Editing a minibinder against pyridoxamine 5'-phosphate oxidase

The binder covered a surface where two helices, a short stretch of strand and several loops meet on pyridoxamine 5'-phosphate oxidase from Microbacterium sp. SLBN-154. The patch mixes charged and polar groups with leucines, prolines and aromatic rings.

Target sequence: MNQRLVIDPLRLLGRWLNEVDPLPLMTLGTIGVDGTPNARSLLLSSFSDGQLRFHTDVRSRKVAEMRRHPDVSLTIAWAALGRQVVVRGRVEEEDASRSAAAYALRPYYLQLLAWQNTPQAAELPLDARRRSWEQFADLHPPGSLAPPTTWAGFGVSPRKITFWFADDQGPSNRHEYERTGDAWSRTSLPG

Starting binder, 64 residues: SEEEELEKLLKGASDDEYDEYFMAFKKYKANKKSNPGMKLSNGKTIADSTLEEFVEHYKKVLKS

Predicted complex (target, then binder):
Amino acid sequence: MNQRLVIDPLRLLGRWLNEVDPLPLMTLGTIGVDGTPNARSLLLSSFSDGQLRFHTDVRSRKVAEMRRHPDVSLTIAWAALGRQVVVRGRVEEEDASRSAAAYALRPYYLQLLAWQNTPQAAELPLDARRRSWEQFADLHPPGSLAPPTTWAGFGVSPRKITFWFADDQGPSNRHEYERTGDAWSRTSLPG
Amino acid sequence: SEEEELEKLLKGASDDEYDEYFMAFKKYKANKKSNPGMKLSNGKTIADSTLEEFVEHYKKVLKS
């Protein structure tokens, strides 16, 4: 008797993330205040405990949008591998201690970025932004930084995961998993 | 090699530990490069530590 083996899509997602270094940029989709979609790029911080986690400035528009309506999408594309994944799910804000722990584990460049990538800095000419970065780095060597007070973390719990992957010899594939209680159902879709 | 150390850890890993070990591995490599003097929970620097020792540090930091 042939029994269908159903891979856990969270295991497959983890595998795709683990095969490529560094962790990718992703596109975060949110529901805007006017009910239309908003999107922007940000770095995935980790995938753990079944959640895709990222960190951002608590004052940003995306945070206000997520707090008002926590249904989000995350899109990751690996063009060189012919792969894409779309995750749809509910976002939850991390408690402060988890976000601080995540900051402590960031490599130094990304610790600096959390302090230096501000609206005020964005208004400066490039040479002034570079000087500000260099001056800040000189004052704060590796190991010395705490997170800025605006540092906030978020975790997305997937409810729907759509895997897309190319085939050199035929049509692309698209497999969509939807959470149903404690299990997942799979639908094969046109690529 | 660090990849061989990872493979040894993955051999004994539960499904839940598998993803955690890979995430810890990515952080280990990045932090060894950007801050080789990083102090781990066991008192060693990351530069003098094995991946397994860093994984233990990683778990402690995220649970505290």

The binder's second helix ran from target R11 and N18, past L23 and S45, to P107 and Y108, while its third helix lay against target A101 and L105. All structures and binding outcomes here were computed, and none was checked by experiment. Each variant was made from the current lead, initially the starting binder, and compared with it.

1. Y18I/F22W/S64Q was predicted to bind far worse. Binder F22 had rested against target N18, while Y18 and the terminal S64 only grazed the target. The larger tryptophan may have crowded N18, but the variant had no reliable placement, so the cause stayed open.

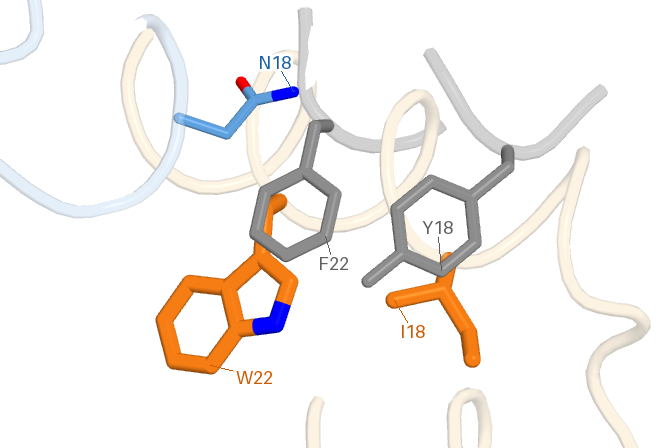
Binder edits F22W and Y18I near target N18, with old side chains gray, new ones orange and target residues blue. Here and below, any dashes link polar atoms that lie close in one sampled model; the text follows the consensus of the predictions, so the two can differ.

2. F22L/A30Q was also far less likely to bind, by the model, and gave no trustworthy complex. Leucine removed the flat ring that had met target N18. Binder A30 had sat against target P107, where a longer, polar glutamine plausibly fitted less well than a methyl group.

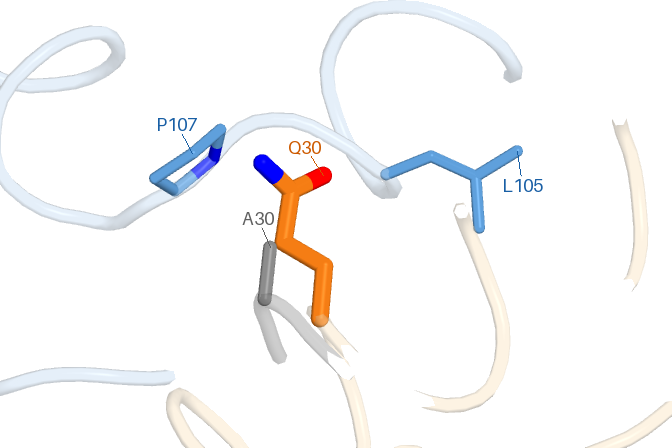
A30Q beside target L105 and P107.

3. With D15E/D16S/K29A, predicted binding was far worse. Binder D15 had contacted target R11, D16 had no steady partner, and K29 had formed a salt bridge with target D21. Removing two charges might have weakened the electrostatic match, though no dependable structure emerged to show it.

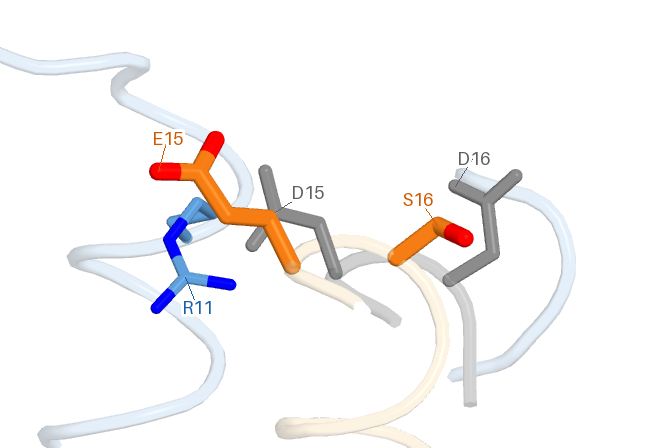
D15E and D16S near target R11.

4. K27H/N35L was predicted to bind much worse. Binder K27 had hydrogen-bonded to the backbone of target S45, and N35, in a loop, had touched target P142. The shorter histidine may not have reached S45, but the model could not place this variant with confidence.

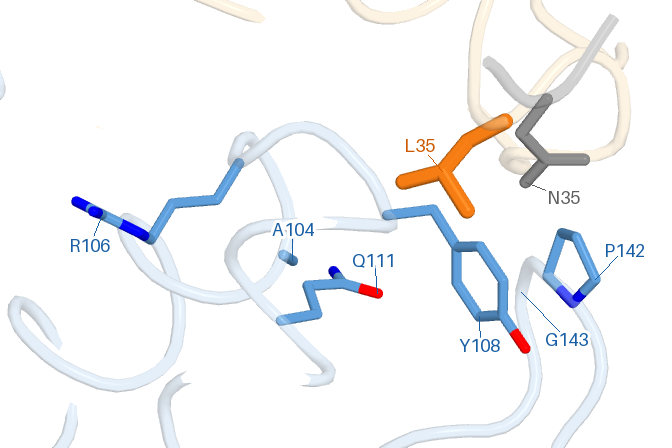
N35L among target residues including A104, Y108 and P142.

5. The model rated K26H/Y58M/L62M far less likely to bind, leaving its position uncertain. Binder K26 had paired with target D21, hydrogen-bonded to the backbone of N18 and V20, and leaned on L23. A short, mostly neutral histidine would struggle to do all that. The two methionines also altered the binder's cover over target L105, so the loss could not be assigned to one edit.

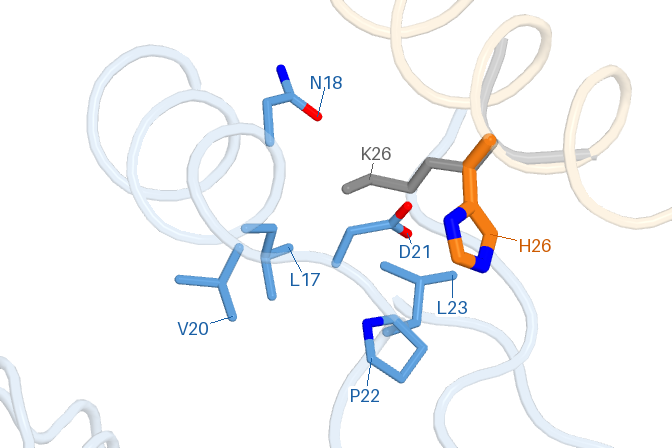
K26H near target N18, V20, D21 and L23, with the variant overlaid on the earlier design's pose.

6. D15Y/F22H was predicted to bind far worse, with no convincing docked structure. The edits removed an acid beside the positive target R11 and put a smaller, more polar ring against target N18. Either could have been costly.

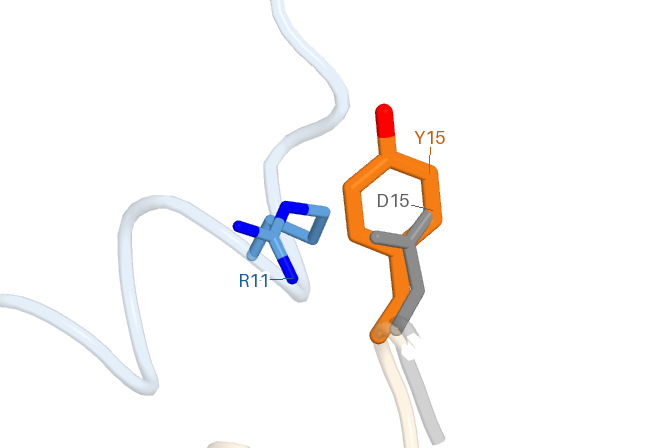
D15Y next to target R11.

7. K27Y/Y58I was predicted to bind far better and became the current lead. Binder Y27 kept lysine's hydrogen bond to the target S45 backbone and added packing against L23, L105 and P107, while I58 still touched L105. Binder F22 and K26 gained contact with target P22, and K26 traded its backbone bond to V20 for one to L23. The contact between K26 and target N18 disappeared, as did the salt bridge from binder K29 to D21. A ring filling the space among three nonpolar side chains was the likeliest explanation, although neither edit was tested alone.

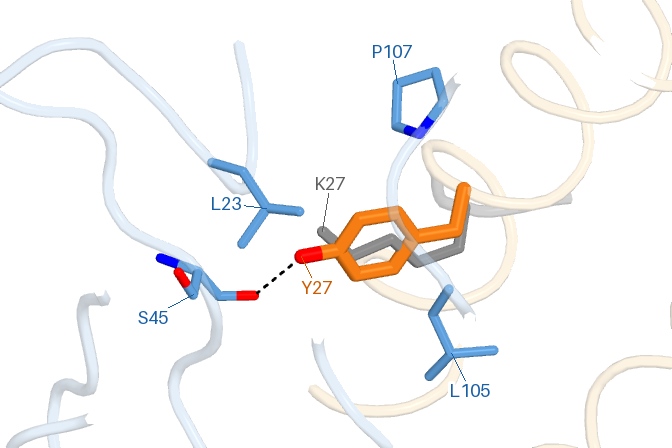
K27Y among target L23, S45, L105 and P107.

8. S34Y/I58L/L62M was far less likely to bind than the new lead, by the model. Binder S34 had hydrogen-bonded to the target Y108 backbone, a close approach that might not accommodate tyrosine. The other edits kept hydrophobic character but changed the shapes facing target L105. Without a reliable complex, these effects could not be separated.

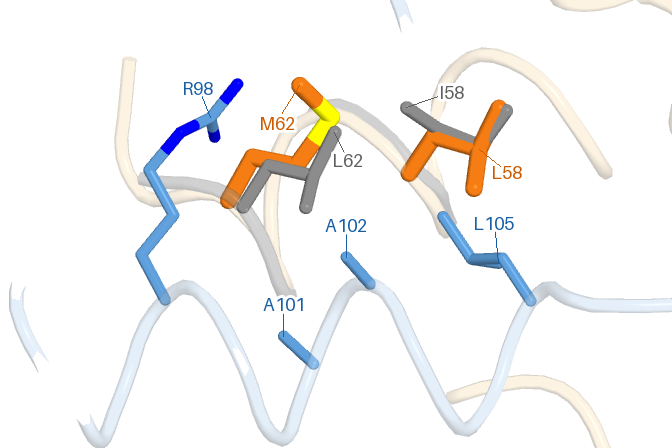
L62M and I58L near target R98, A101 and L105, overlaid on the earlier design's pose.

9. D15E/S34D was predicted to bind worse. Both new side chains still touched their partners, but binder E15 lost the salt bridge to target R11, and D34 lost the hydrogen bond to the target Y108 backbone. Aspartate normally cannot donate a hydrogen bond as serine does, which may explain the latter loss.

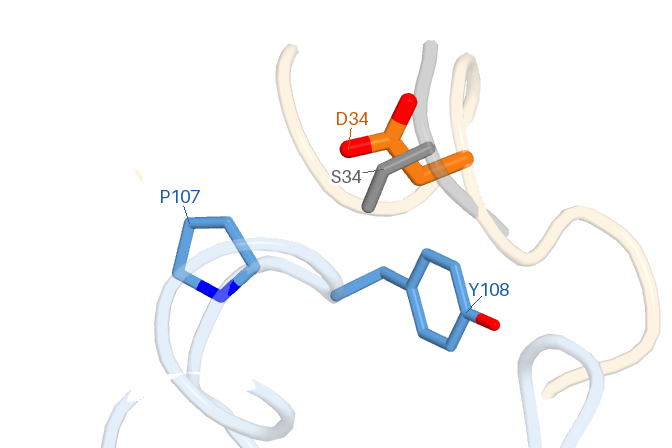
S34D beside target P107 and Y108.

10. For D19H/E20Y/N31M, the prediction was far worse binding and no settled placement. Binder D19 had hydrogen-bonded to target N18 and touched F47, N31 had bonded to the target L105 backbone, and E20 had no lasting contact. Methionine could not replace the amide's hydrogen bond, and two acids were gone as well, so several causes were plausible.

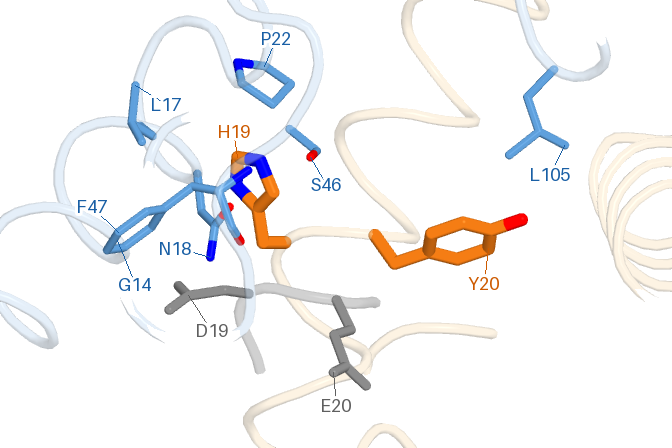
D19H and E20Y, with target residues including N18, S46 and F47.

11. Y18E/Y27K/I58Y was much less likely to bind, by the model, which found no credible complex. This restored the starting residues at binder positions 27 and 58 and added an acid at the edge of the interface. Giving up the ring between target L23, L105 and P107 probably hurt, though Y18E may have contributed.

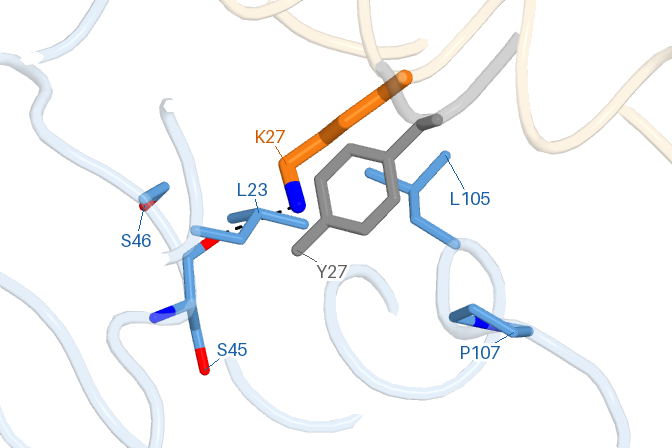
Y27K among target L23, S45, L105 and P107.

12. F54I/L62K was predicted to bind far worse and could not be placed reliably. Binder F54 had touched target L105, while L62 had packed against R98, A101 and L105. Lysine brought a positive charge to a largely nonpolar patch beside an arginine, a likely mismatch, and isoleucine offered less surface than phenylalanine.

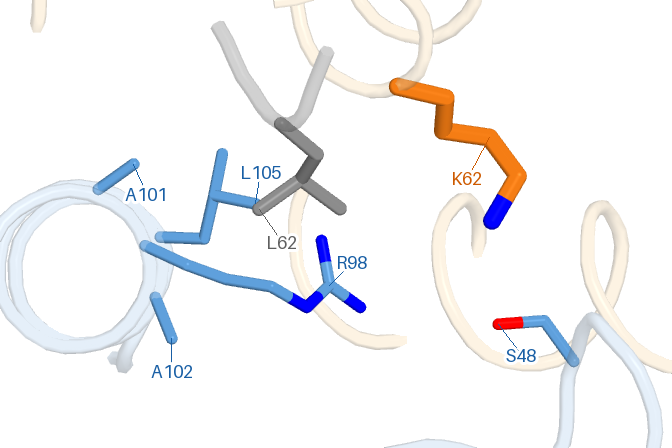
L62K near target R98, A101 and L105, overlaid on the earlier design's pose.

13. By the model, F22Q/N31V was far less likely to bind. Glutamine removed the binder ring lying against target N18 and P22, and valine had no polar group for the target L105 backbone. Both were plausible losses, but the predicted complex was too uncertain to distinguish them.

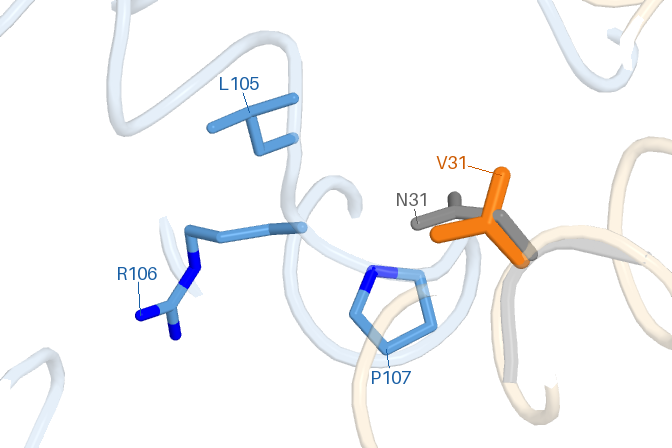
N31V near target L105, R106 and P107, overlaid on the earlier design's pose.

14. M38Q/L62F was predicted to bind much worse, again without a dependable structure. Binder M38 had only brushed target A104, whereas L62 was well engaged. A rigid phenyl ring may have fitted poorly against target A101 and L105, although an effect of M38Q on the binder's own fold remained possible.

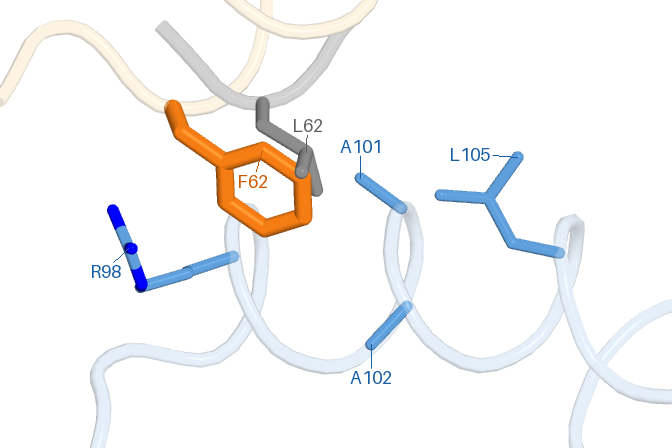
L62F against target R98, A101, A102 and L105.

15. D15E/Y18R/I58Y was predicted to bind better and became the current lead. Binder E15 touched target R11 without the former salt bridge, R18 only skimmed target N18, and Y58 met target L105 as isoleucine had. Binder M23 gained contact with target F47 while D19 lost it, and binder F54 left L105. These contacts did not explain the gain. The result did show that E15 and Y58, each present in earlier losing variants, could be tolerated.

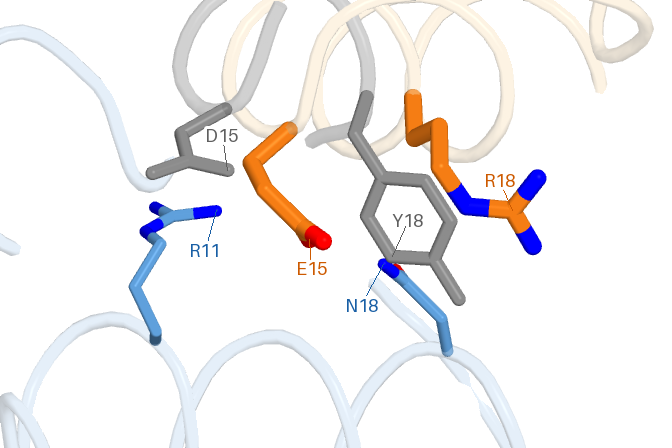
D15E and Y18R near target R11 and N18.

16. Y27H/A30V was far less likely to bind, by the model, and had no secure placement. Histidine offered less reach and less nonpolar surface than binder Y27 had presented to target S45, L23 and L105. Valine added branched bulk against target P107 and favors helices less than alanine. Either change could have disturbed this closely fitted region.

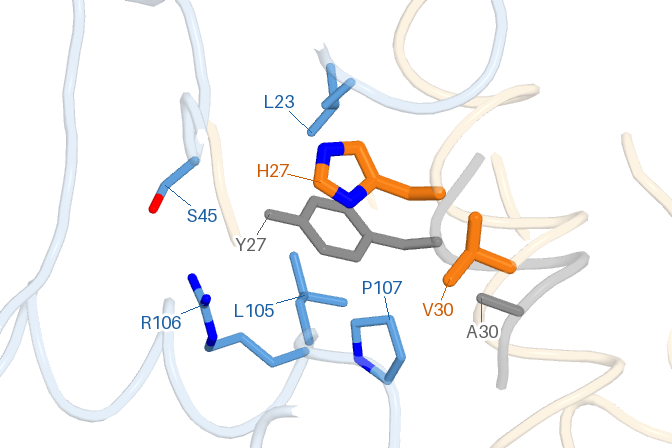
Y27H and A30V near target L23, S45, L105 and P107.

The best design was variant 15. It carried D15E/Y18R/K27Y relative to the start, with position 58 back to tyrosine. It was predicted to bind far better than the starting binder, with a confidently modelled interface.

Final binder: SEEEELEKLLKGASEDERDEYFMAFKYYKANKKSNPGMKLSNGKTIADSTLEEFVEHYKKVLKS

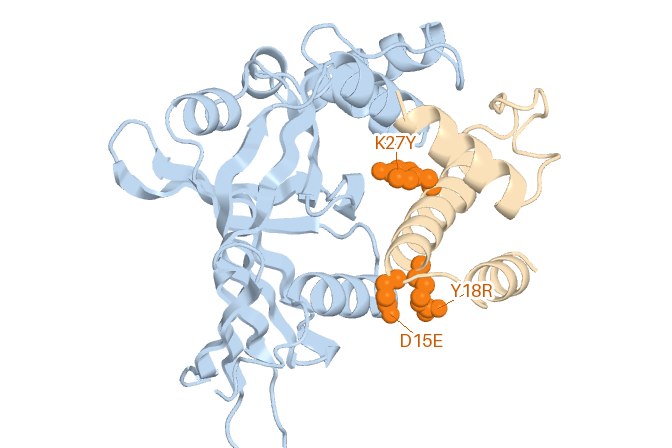
The whole final complex, with the target pale blue, the binder pale orange and side chains that differ from the start as orange spheres.

Since every variant combined edits, the preferences of single positions are inferences. Most clearly, the predictions favor tyrosine at binder position 27, which covers target L23, L105 and P107 while hydrogen-bonding to the S45 backbone. Around it they favor F22 against target N18 and P22, the long, positive K26 reaching target D21, and a small A30 against target P107. Binder N31 and S34 supply compact polar groups for the backbone of target L105 and Y108.

At one end of the site, the favored design faces target R11 with acids: binder D16 and D19 form salt bridges, and position 15 can be aspartate or glutamate. At the other, target A101 and L105 suit hydrophobic cover from binder V61 and L62, with tyrosine or isoleucine at 58. Binder M23, on target L23, S46 and F47, adds further packing, though neither it nor V61 was varied.

The predictions argue for avoiding histidine at binder positions 26 and 27, extra bulk at 30, and side chains at 31 or 34 that give up their hydrogen bonds to the target backbone. Every variant that replaced F22 or L62 was predicted to bind far worse, even when the replacement was chemically similar.